Researcher: The target is an Hpt domain-containing protein from Gammaproteobacteria.

Target, numbered from its first residue: MSVIDQEHAISLLGGHEVIYKKILQKFIDSVDAGSYSFTANDVNGDFDAVARIIHSVKGVSENVGAMKVKELAVVLDQQAKDHLTNDIISGIDGYNAAMAEACNEIRQILSL

Starting nanobody, numbered straight along the chain: EVQLVESGGGLVQAGGSLRLSCVASGIFNADHINAWYRQPPGNERDWVATIVDGGTYYADSVKGRFTVSRDNAKNTLYLQMNSLEPEDTATYYCWDVSSSIWGQGTLVTVSS

Predicted structure:
């Protein structure tokens, strides 16, 4: 089973694979820049920044087709709205693992 | 959190022009990927155009007539629509692909 649902993601872009590959590259660039990373210290220190990251990941994960990342981000986003800091912290390792898996497959799709 | 509000729709004669705007309540930057969709009466929502950093892409039906652009300083996405045809009649939606957020839509009616 593919980690990345390319067919779903490409359909959102009018079926244009060239645009999809650009979206994948921008996603990888953002991951490499640390744009989607946060720690337990961030949750306790700059909660609003973490909430914004989680909300962004919820959207971009569907756009790239990382549906497991999206499922986790939906849960984390609700926890952020409810200010459930301990639950968010408990979910960081699972989030990081799903993100790493998605990124590995995206790099393969892009031949990186 | 990004919220999107479209405007600029209205009634226009065939051959005319309209400029749609989509104002974001959050920050647009080079990392954002934005799209316009349209939904003709009684039909499904169709992709129109996408803007990514360094590139714009269009559905075949609008190439050469429509131009998507973005002013990140004003947090505004634009769709310039020229040489309008009755088949362009639809509700036009802006979409922040990066965060997967839709606007409420603005109606464009092109009369013959």

Modeller: Structures and outcomes alike are computed, not measured: the binding effects are plausible, but they are only predictions.

Researcher: The first step is A30D. A30 sits in CDR1 and has no steady contact with the target. What does an acid do there?

Modeller: The mutant scores level with the starting design, which stays the current lead. D30 only grazes the target's K26. The charges are opposite, but the contact is probably too slight to matter.

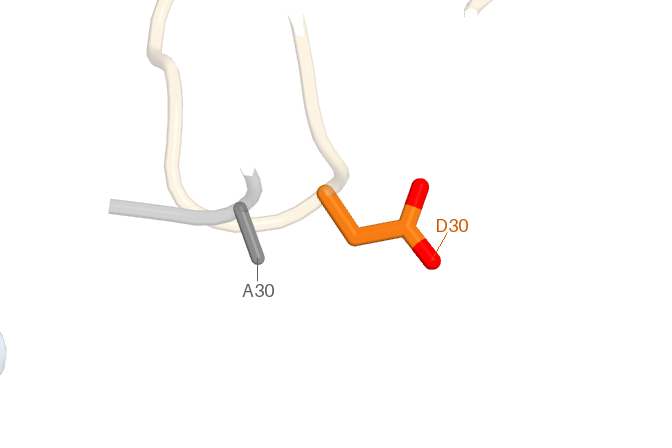
Close-up of A30D, with the old side chain in gray and the new one in orange; no target residue is close enough to be drawn in blue. In every panel, a dashed line is a polar contact in that particular model; the text counts only contacts that most of the models share.

Researcher: Next is S100G, in CDR3. S100 rests against the target's G59. Does removing its side chain change anything?

Modeller: Yes, S100G is predicted to bind better and becomes the current lead. G100 makes only light contact with the target's G59 and V60, so added contact doesn't explain the gain. Perhaps the smallest residue simply suits this tight spot beside G59.

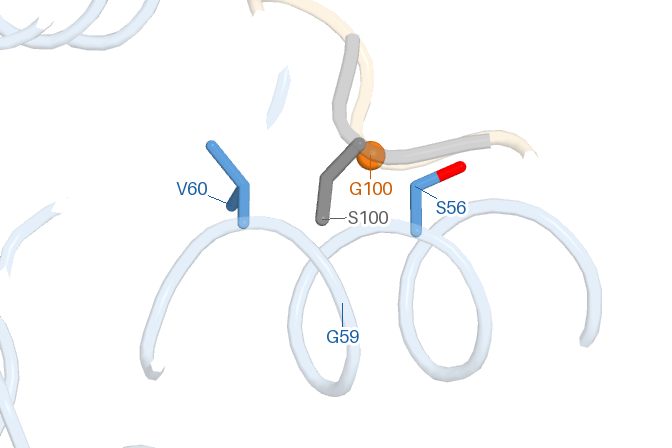
Close-up of S100G, the old binder laid onto the new pose, with the target's S56, G59 and V60.

Researcher: Now a pair on that lead: D53T + S98Y. D53, in CDR2, forms a salt bridge with the target's K22. S98, in CDR3, lightly touches K26, Y36 and V60.

Modeller: Predicted binding is weaker, so neither mutation is kept. The model can't place the new side chains reliably, which leaves their contacts unknown. Threonine has no charge to pair with K22, a likely part of the loss, but the pair doesn't show how much Y98 contributes.

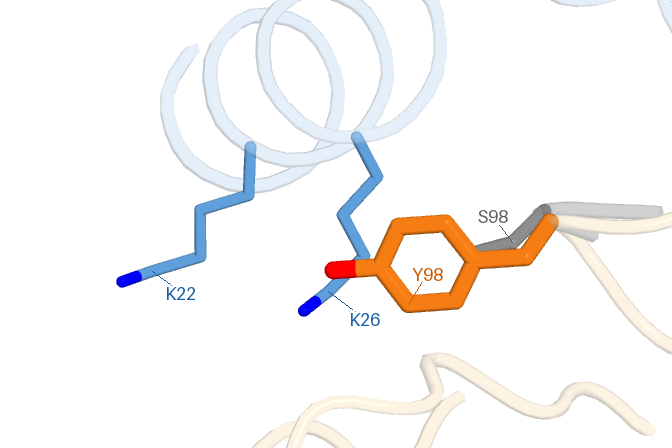
Close-up of S98Y, the variant laid onto the earlier design's pose, with the target's K22 and K26.

Researcher: What about I101T, further along CDR3? I101 has no steady contact with the target.

Modeller: By the model, it is neither more nor less likely to bind, and the current lead stands. T101 has no steady contact either, which fits the lack of change.

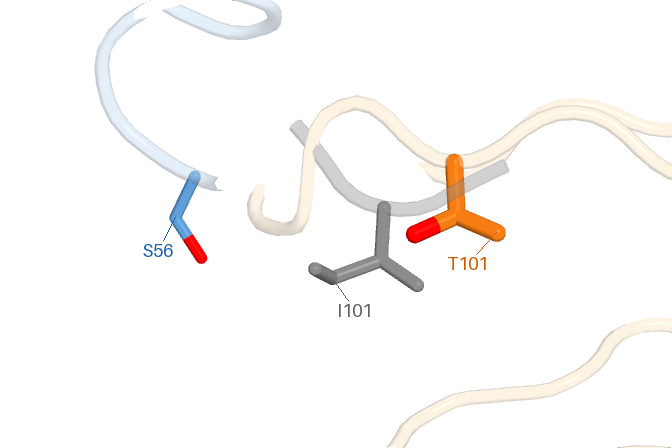
Close-up of I101T, with the target's S56.

Researcher: The next step joins H32I + G100I. H32, in CDR1, has no steady contact, while G100 lies lightly against the target's G59 and V60.

Modeller: This pair scores below the current lead and is dropped. Its pose is too uncertain to yield contacts. Isoleucine is much bulkier than glycine, so crowding near G59 is a reasonable suspicion, though H32I could also play a part.

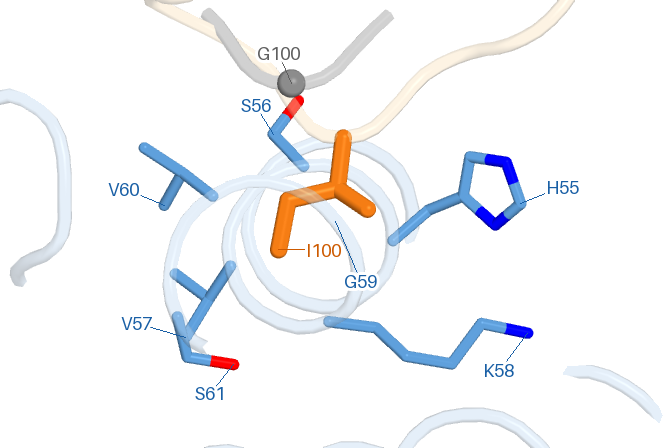
Close-up of G100I, the variant laid onto the earlier design's pose, with the target's H55, S56, V57, K58, G59, V60 and S61.

Researcher: Then I33D, in CDR1. I33 packs against the target's K22, I23 and K26. Can an acid replace that greasy contact?

Modeller: In this context it can: I33D is expected to be a stronger binder, and it joins S100G in the current lead. D33 packs on the target's K26 and forms a salt bridge with it. The binder's W95 now packs on I23 and V60, and its side chain hydrogen-bonds to the backbone of G59. In exchange, D31's backbone loses its hydrogen bond to K26, and V97 no longer packs on N63. The new charge pairing probably helps.

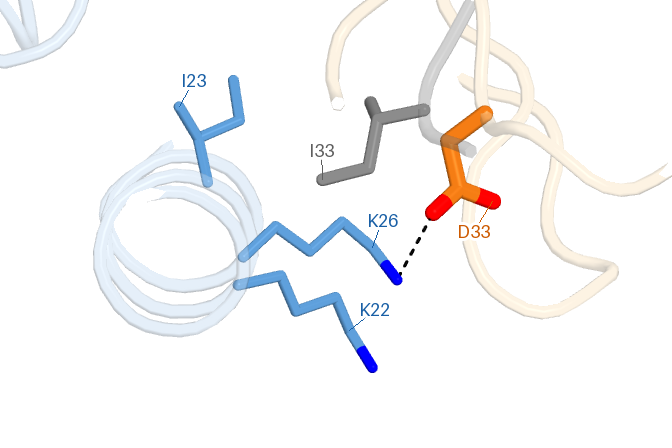
Close-up of I33D, with the target's K22, I23 and K26.

Researcher: A30D returns, now as A30D + S98L. A30 still has no steady contact. S98's backbone hydrogen-bonds to the target's S30 and Y36.

Modeller: The double mutant is less likely to bind, by the model, and the current lead stays put. D30 finds no steady contact. L98 packs on the target's K26 and keeps the backbone bond to Y36, but not the one to S30. Elsewhere in CDR3, the side chains of W95 and W102 lose hydrogen bonds to the backbone of G59, and I101 leaves S56. Those losses may outweigh the new packing.

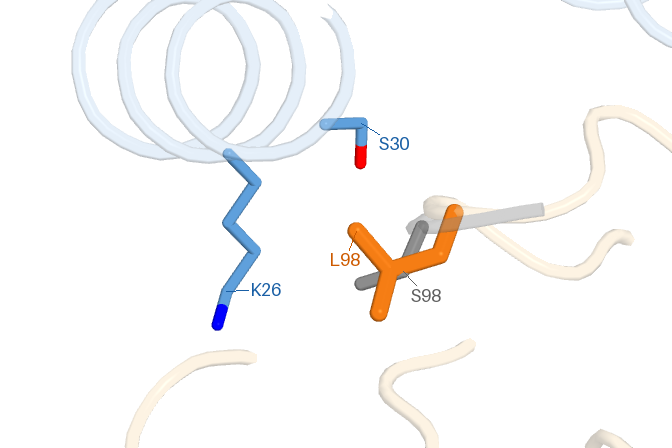
Close-up of S98L, with the target's K26 and S30.

Researcher: S99R is next, alone. S99 is a CDR3 residue whose backbone hydrogen-bonds to the target's S56.

Modeller: Predicted binding is far weaker, so S99 remains. The binder shifts on the target, and R99 makes only slight contact with H55, S56, G59 and V60. The binder's Y37 now packs on L12 and Y57 on K22, but D53 loses its salt bridge with K22, and W95 loses both its bond to G59 and its packing on V60. Arginine is probably too large for this position.

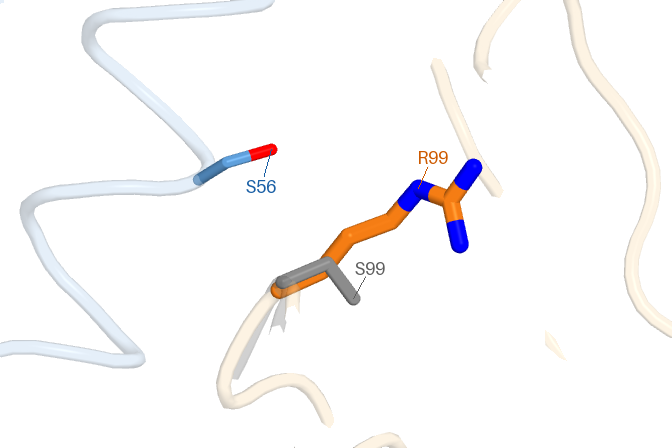
Close-up of S99R, the old binder laid onto the new pose, with the target's S56.

Researcher: Now D33T + I101P. D33 has its salt bridge and packing with the target's K26, and in this lead I101 packs on S56.

Modeller: It scores far below the current lead, and both mutations are discarded. No trustworthy placement emerges for either new residue. Threonine can't replace aspartate's charge beside K26, which may contribute, but the change to proline can't be separated from it.

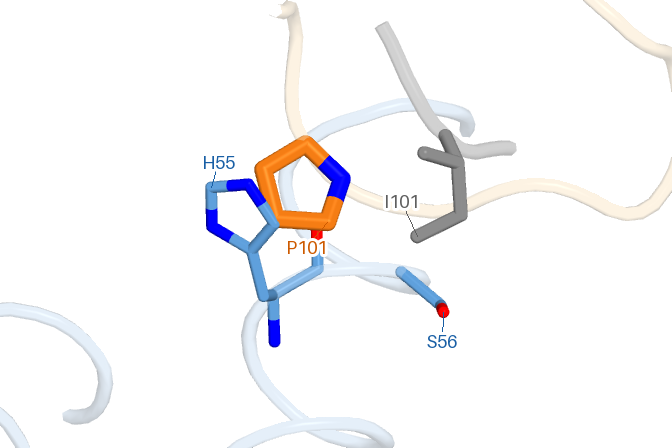
Close-up of I101P, the variant laid onto the earlier design's pose, with the target's H55 and S56.

Researcher: How about W95S + G100Q, both in CDR3? W95 packs on the target's I23, V60 and N63, and its side chain hydrogen-bonds to the backbone of G59. G100 brushes S56, G59 and V60.

Modeller: The pair is predicted to bind much worse and goes no further. Its new contacts can't be read with confidence. Serine is far too small to match tryptophan's broad aromatic surface, a probable factor, though the larger glutamine at 100 may also hurt.

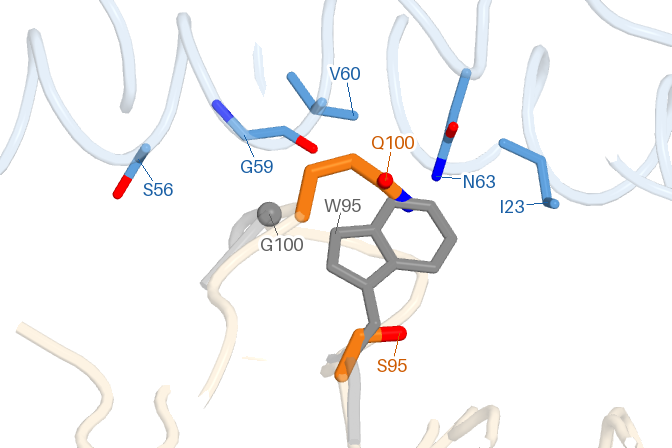
Close-up of W95S and G100Q, the variant laid onto the earlier design's pose, with the target's I23, S56, G59, V60 and N63.

Researcher: V97T is a single mutation in CDR3. V97 packs on the target's I23 and K26. Threonine is about the same size, so does it matter?

Modeller: It matters a great deal: V97T is expected to be a far weaker binder, and V97 is kept. The model gives no dependable position for T97. Because the two residues are so similar in size, threonine's added polarity beside the greasy I23 is the likelier problem.

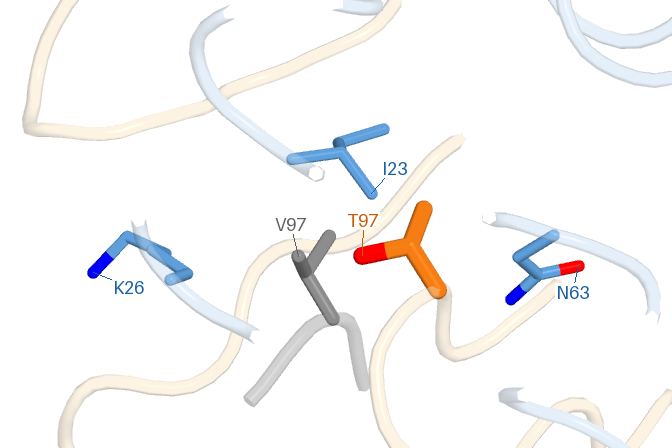
Close-up of V97T, with the target's I23, K26 and N63.

Researcher: S98L now appears without A30D. As before, the backbone of S98 bonds to the target's S30 and Y36.

Modeller: Even alone, S98L scores below the current lead, so S98 stays. L98 again packs on the target's K26 and holds Y36 through its backbone, without the bond to S30. W95 loses its hydrogen bond to G59 and its packing on V60, while V97 comes off K26. In this setting, the extra greasy contact seems not to repay what its neighbors lose.

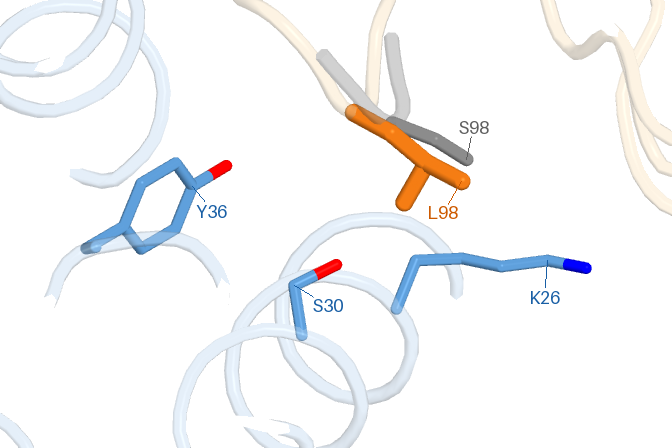
Close-up of S98L, with the target's K26, S30 and Y36.

Researcher: F28I swaps an aromatic residue for an aliphatic one in CDR1. F28 has no steady contact with the target.

Modeller: Predicted binding is essentially unchanged, and the current lead carries on as it was. I28 has no steady contact either, so the flat result is unsurprising.

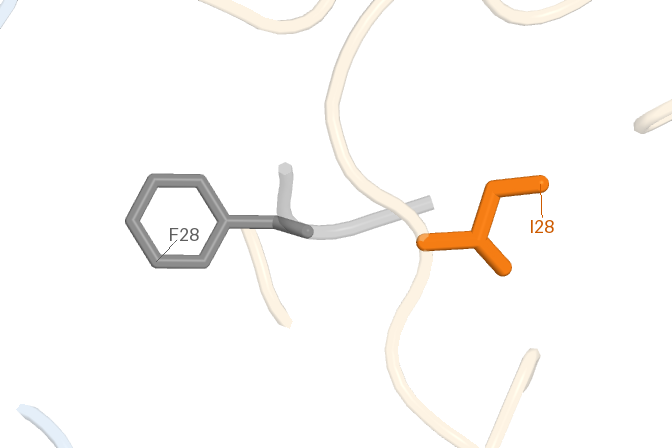
Close-up of F28I; no target residue is close enough to be drawn.

Researcher: Back to CDR3 for S99P + I101A. S99 holds the target's S56 through a backbone hydrogen bond, and I101 packs on that same S56.

Modeller: This one is much less likely to bind, by the model, and neither mutation is adopted. The new residues have no reliable pose. Proline is rigid and lacks a backbone N–H, while alanine offers less surface than isoleucine; either could weaken the hold on S56, and the pair doesn't separate them.

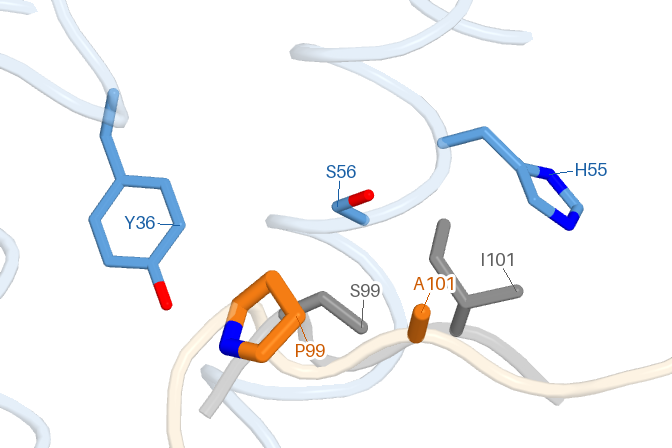
Close-up of S99P and I101A, with the target's Y36, H55 and S56.

Researcher: Next comes V52A + S98M. V52, in CDR2, packs on the target's K22, and S98 still has its backbone bonds to S30 and Y36.

Modeller: The predicted loss is large, and the current lead is unchanged. The contacts of A52 and M98 remain unclear. Alanine has less surface to lay against K22, a modest change that may not account for so big a drop; the share due to methionine is unknown.

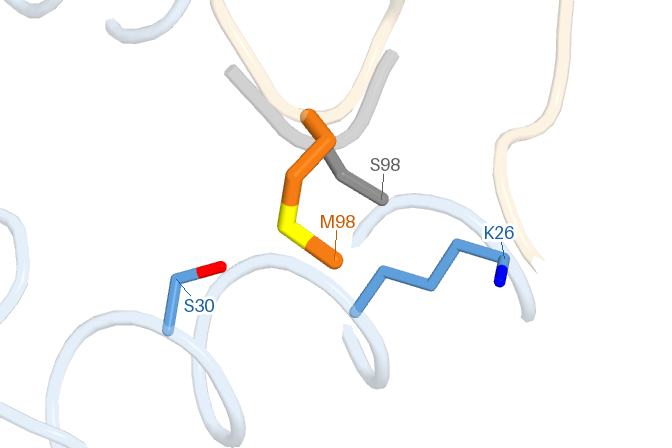
Close-up of S98M, with the target's K26 and S30.

Researcher: W95 and V97 now change together, as W95Y + V97I. W95 packs on the target's I23, V60 and N63 and bonds to the backbone of G59 through its side chain. V97 packs on I23 and K26.

Modeller: This pair scores above the current lead and replaces it, alongside S100G and I33D. The side chain of Y95 still bonds to the backbone of G59, and Y95 also packs on and hydrogen-bonds to N63. I97 packs on I23, and its backbone bonds to N63. Some contacts go: S98's backbone bond to S30, I101's packing on S56 and the bond from W102's side chain to G59. A polar aromatic residue near N63 and a greasy one on I23 seem a good match, though the two effects can't be told apart.

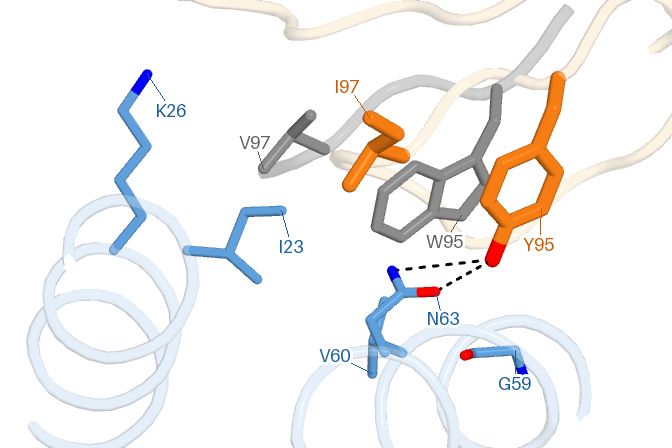
Close-up of W95Y and V97I, with the target's I23, K26, G59, V60 and N63.

Researcher: On that new lead, D33I + S98L. D33 has its salt bridge and packing with the target's K26, while S98 now only skims Y36 and V60. This gives up a charge pair and brings back a leucine.

Modeller: Even so, the double mutant is predicted to bind far better, and it takes over as the current lead. I33 packs on the target's I23 and K26. L98 packs on K26 and F27, with its backbone bonded to Y36. The binder's Y57 gains packing on V18, and I97 on N63. Together, the two aliphatic side chains probably cover this greasy patch and the carbon chain of K26 well enough to offset the lost salt bridge.

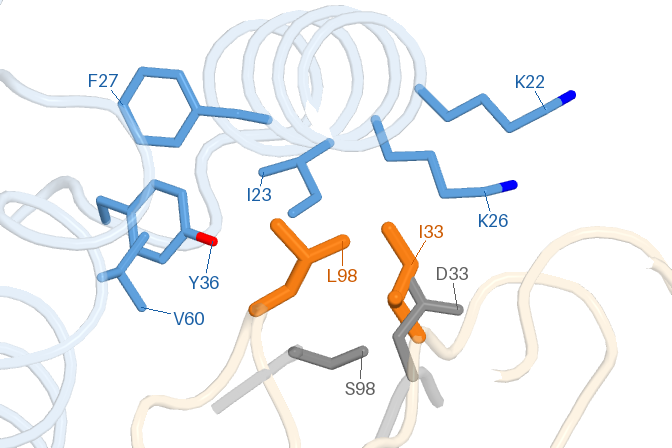
Close-up of S98L and D33I, with the target's K22, I23, K26, F27, Y36 and V60.

Researcher: Which design finishes as the overall best, and how does it differ from the start?

Modeller: It is this last one, predicted to bind far better than the starting design. Position 33 is isoleucine again, so the net changes are W95Y + V97I + S98L + S100G, all in CDR3.

Final design: EVQLVESGGGLVQAGGSLRLSCVASGIFNADHINAWYRQPPGNERDWVATIVDGGTYYADSVKGRFTVSRDNAKNTLYLQMNSLEPEDTATYYCYDILSGIWGQGTLVTVSS

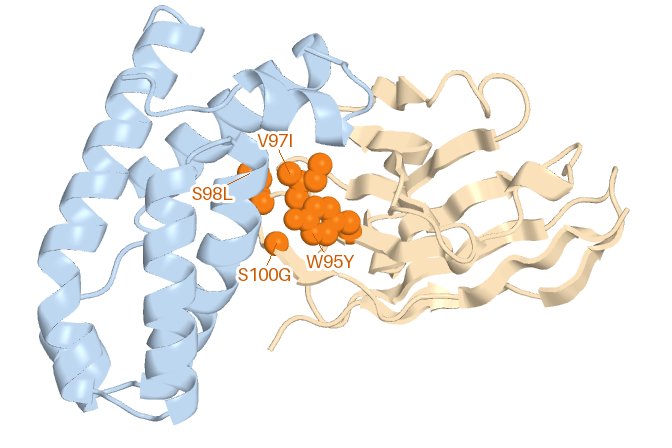
The whole final complex, with the target in pale blue, the binder in pale orange and the side chains that differ from the start as orange spheres.

Researcher: So what does this target want from a binder?

Modeller: The predictions favor a greasy center with polar contacts around it. At 97, they favor an aliphatic residue against the target's I23: threonine alone does great harm, while isoleucine appears in a winning pair. At 95, tyrosine suits N63 in that same pair, and serine belongs to a pair that fails badly.

Positions 33 and 98 depend on their surroundings. Aspartate at 33 helps early on, yet isoleucine returns in the best design. Leucine at 98 loses when tried alone, then succeeds beside I33, Y95 and I97. The two are best treated as a set.

Near the target's S56 and G59, small residues look safest. Glycine at 100 helps, and both pairs that enlarge it lose. S99 should stay, since arginine alone is very damaging and proline sits in a failed pair. I101 tolerates threonine early on, but the pairs with proline or alanine there do badly.

In CDR2, D53 forms salt bridges with K22 and K26, V52 packs on K22, and T50 and Y57 cover I19. Keeping D53 and V52 is the cautious choice, though each was changed only within a losing pair. The framework's W47, which packs on L13, G14, H16 and I19, and Y37, whose side chain bonds to the backbone of L12, are also worth preserving, but no mutation tests them. Positions 28 and 30 offer little: the single changes there leave predicted binding about where it was.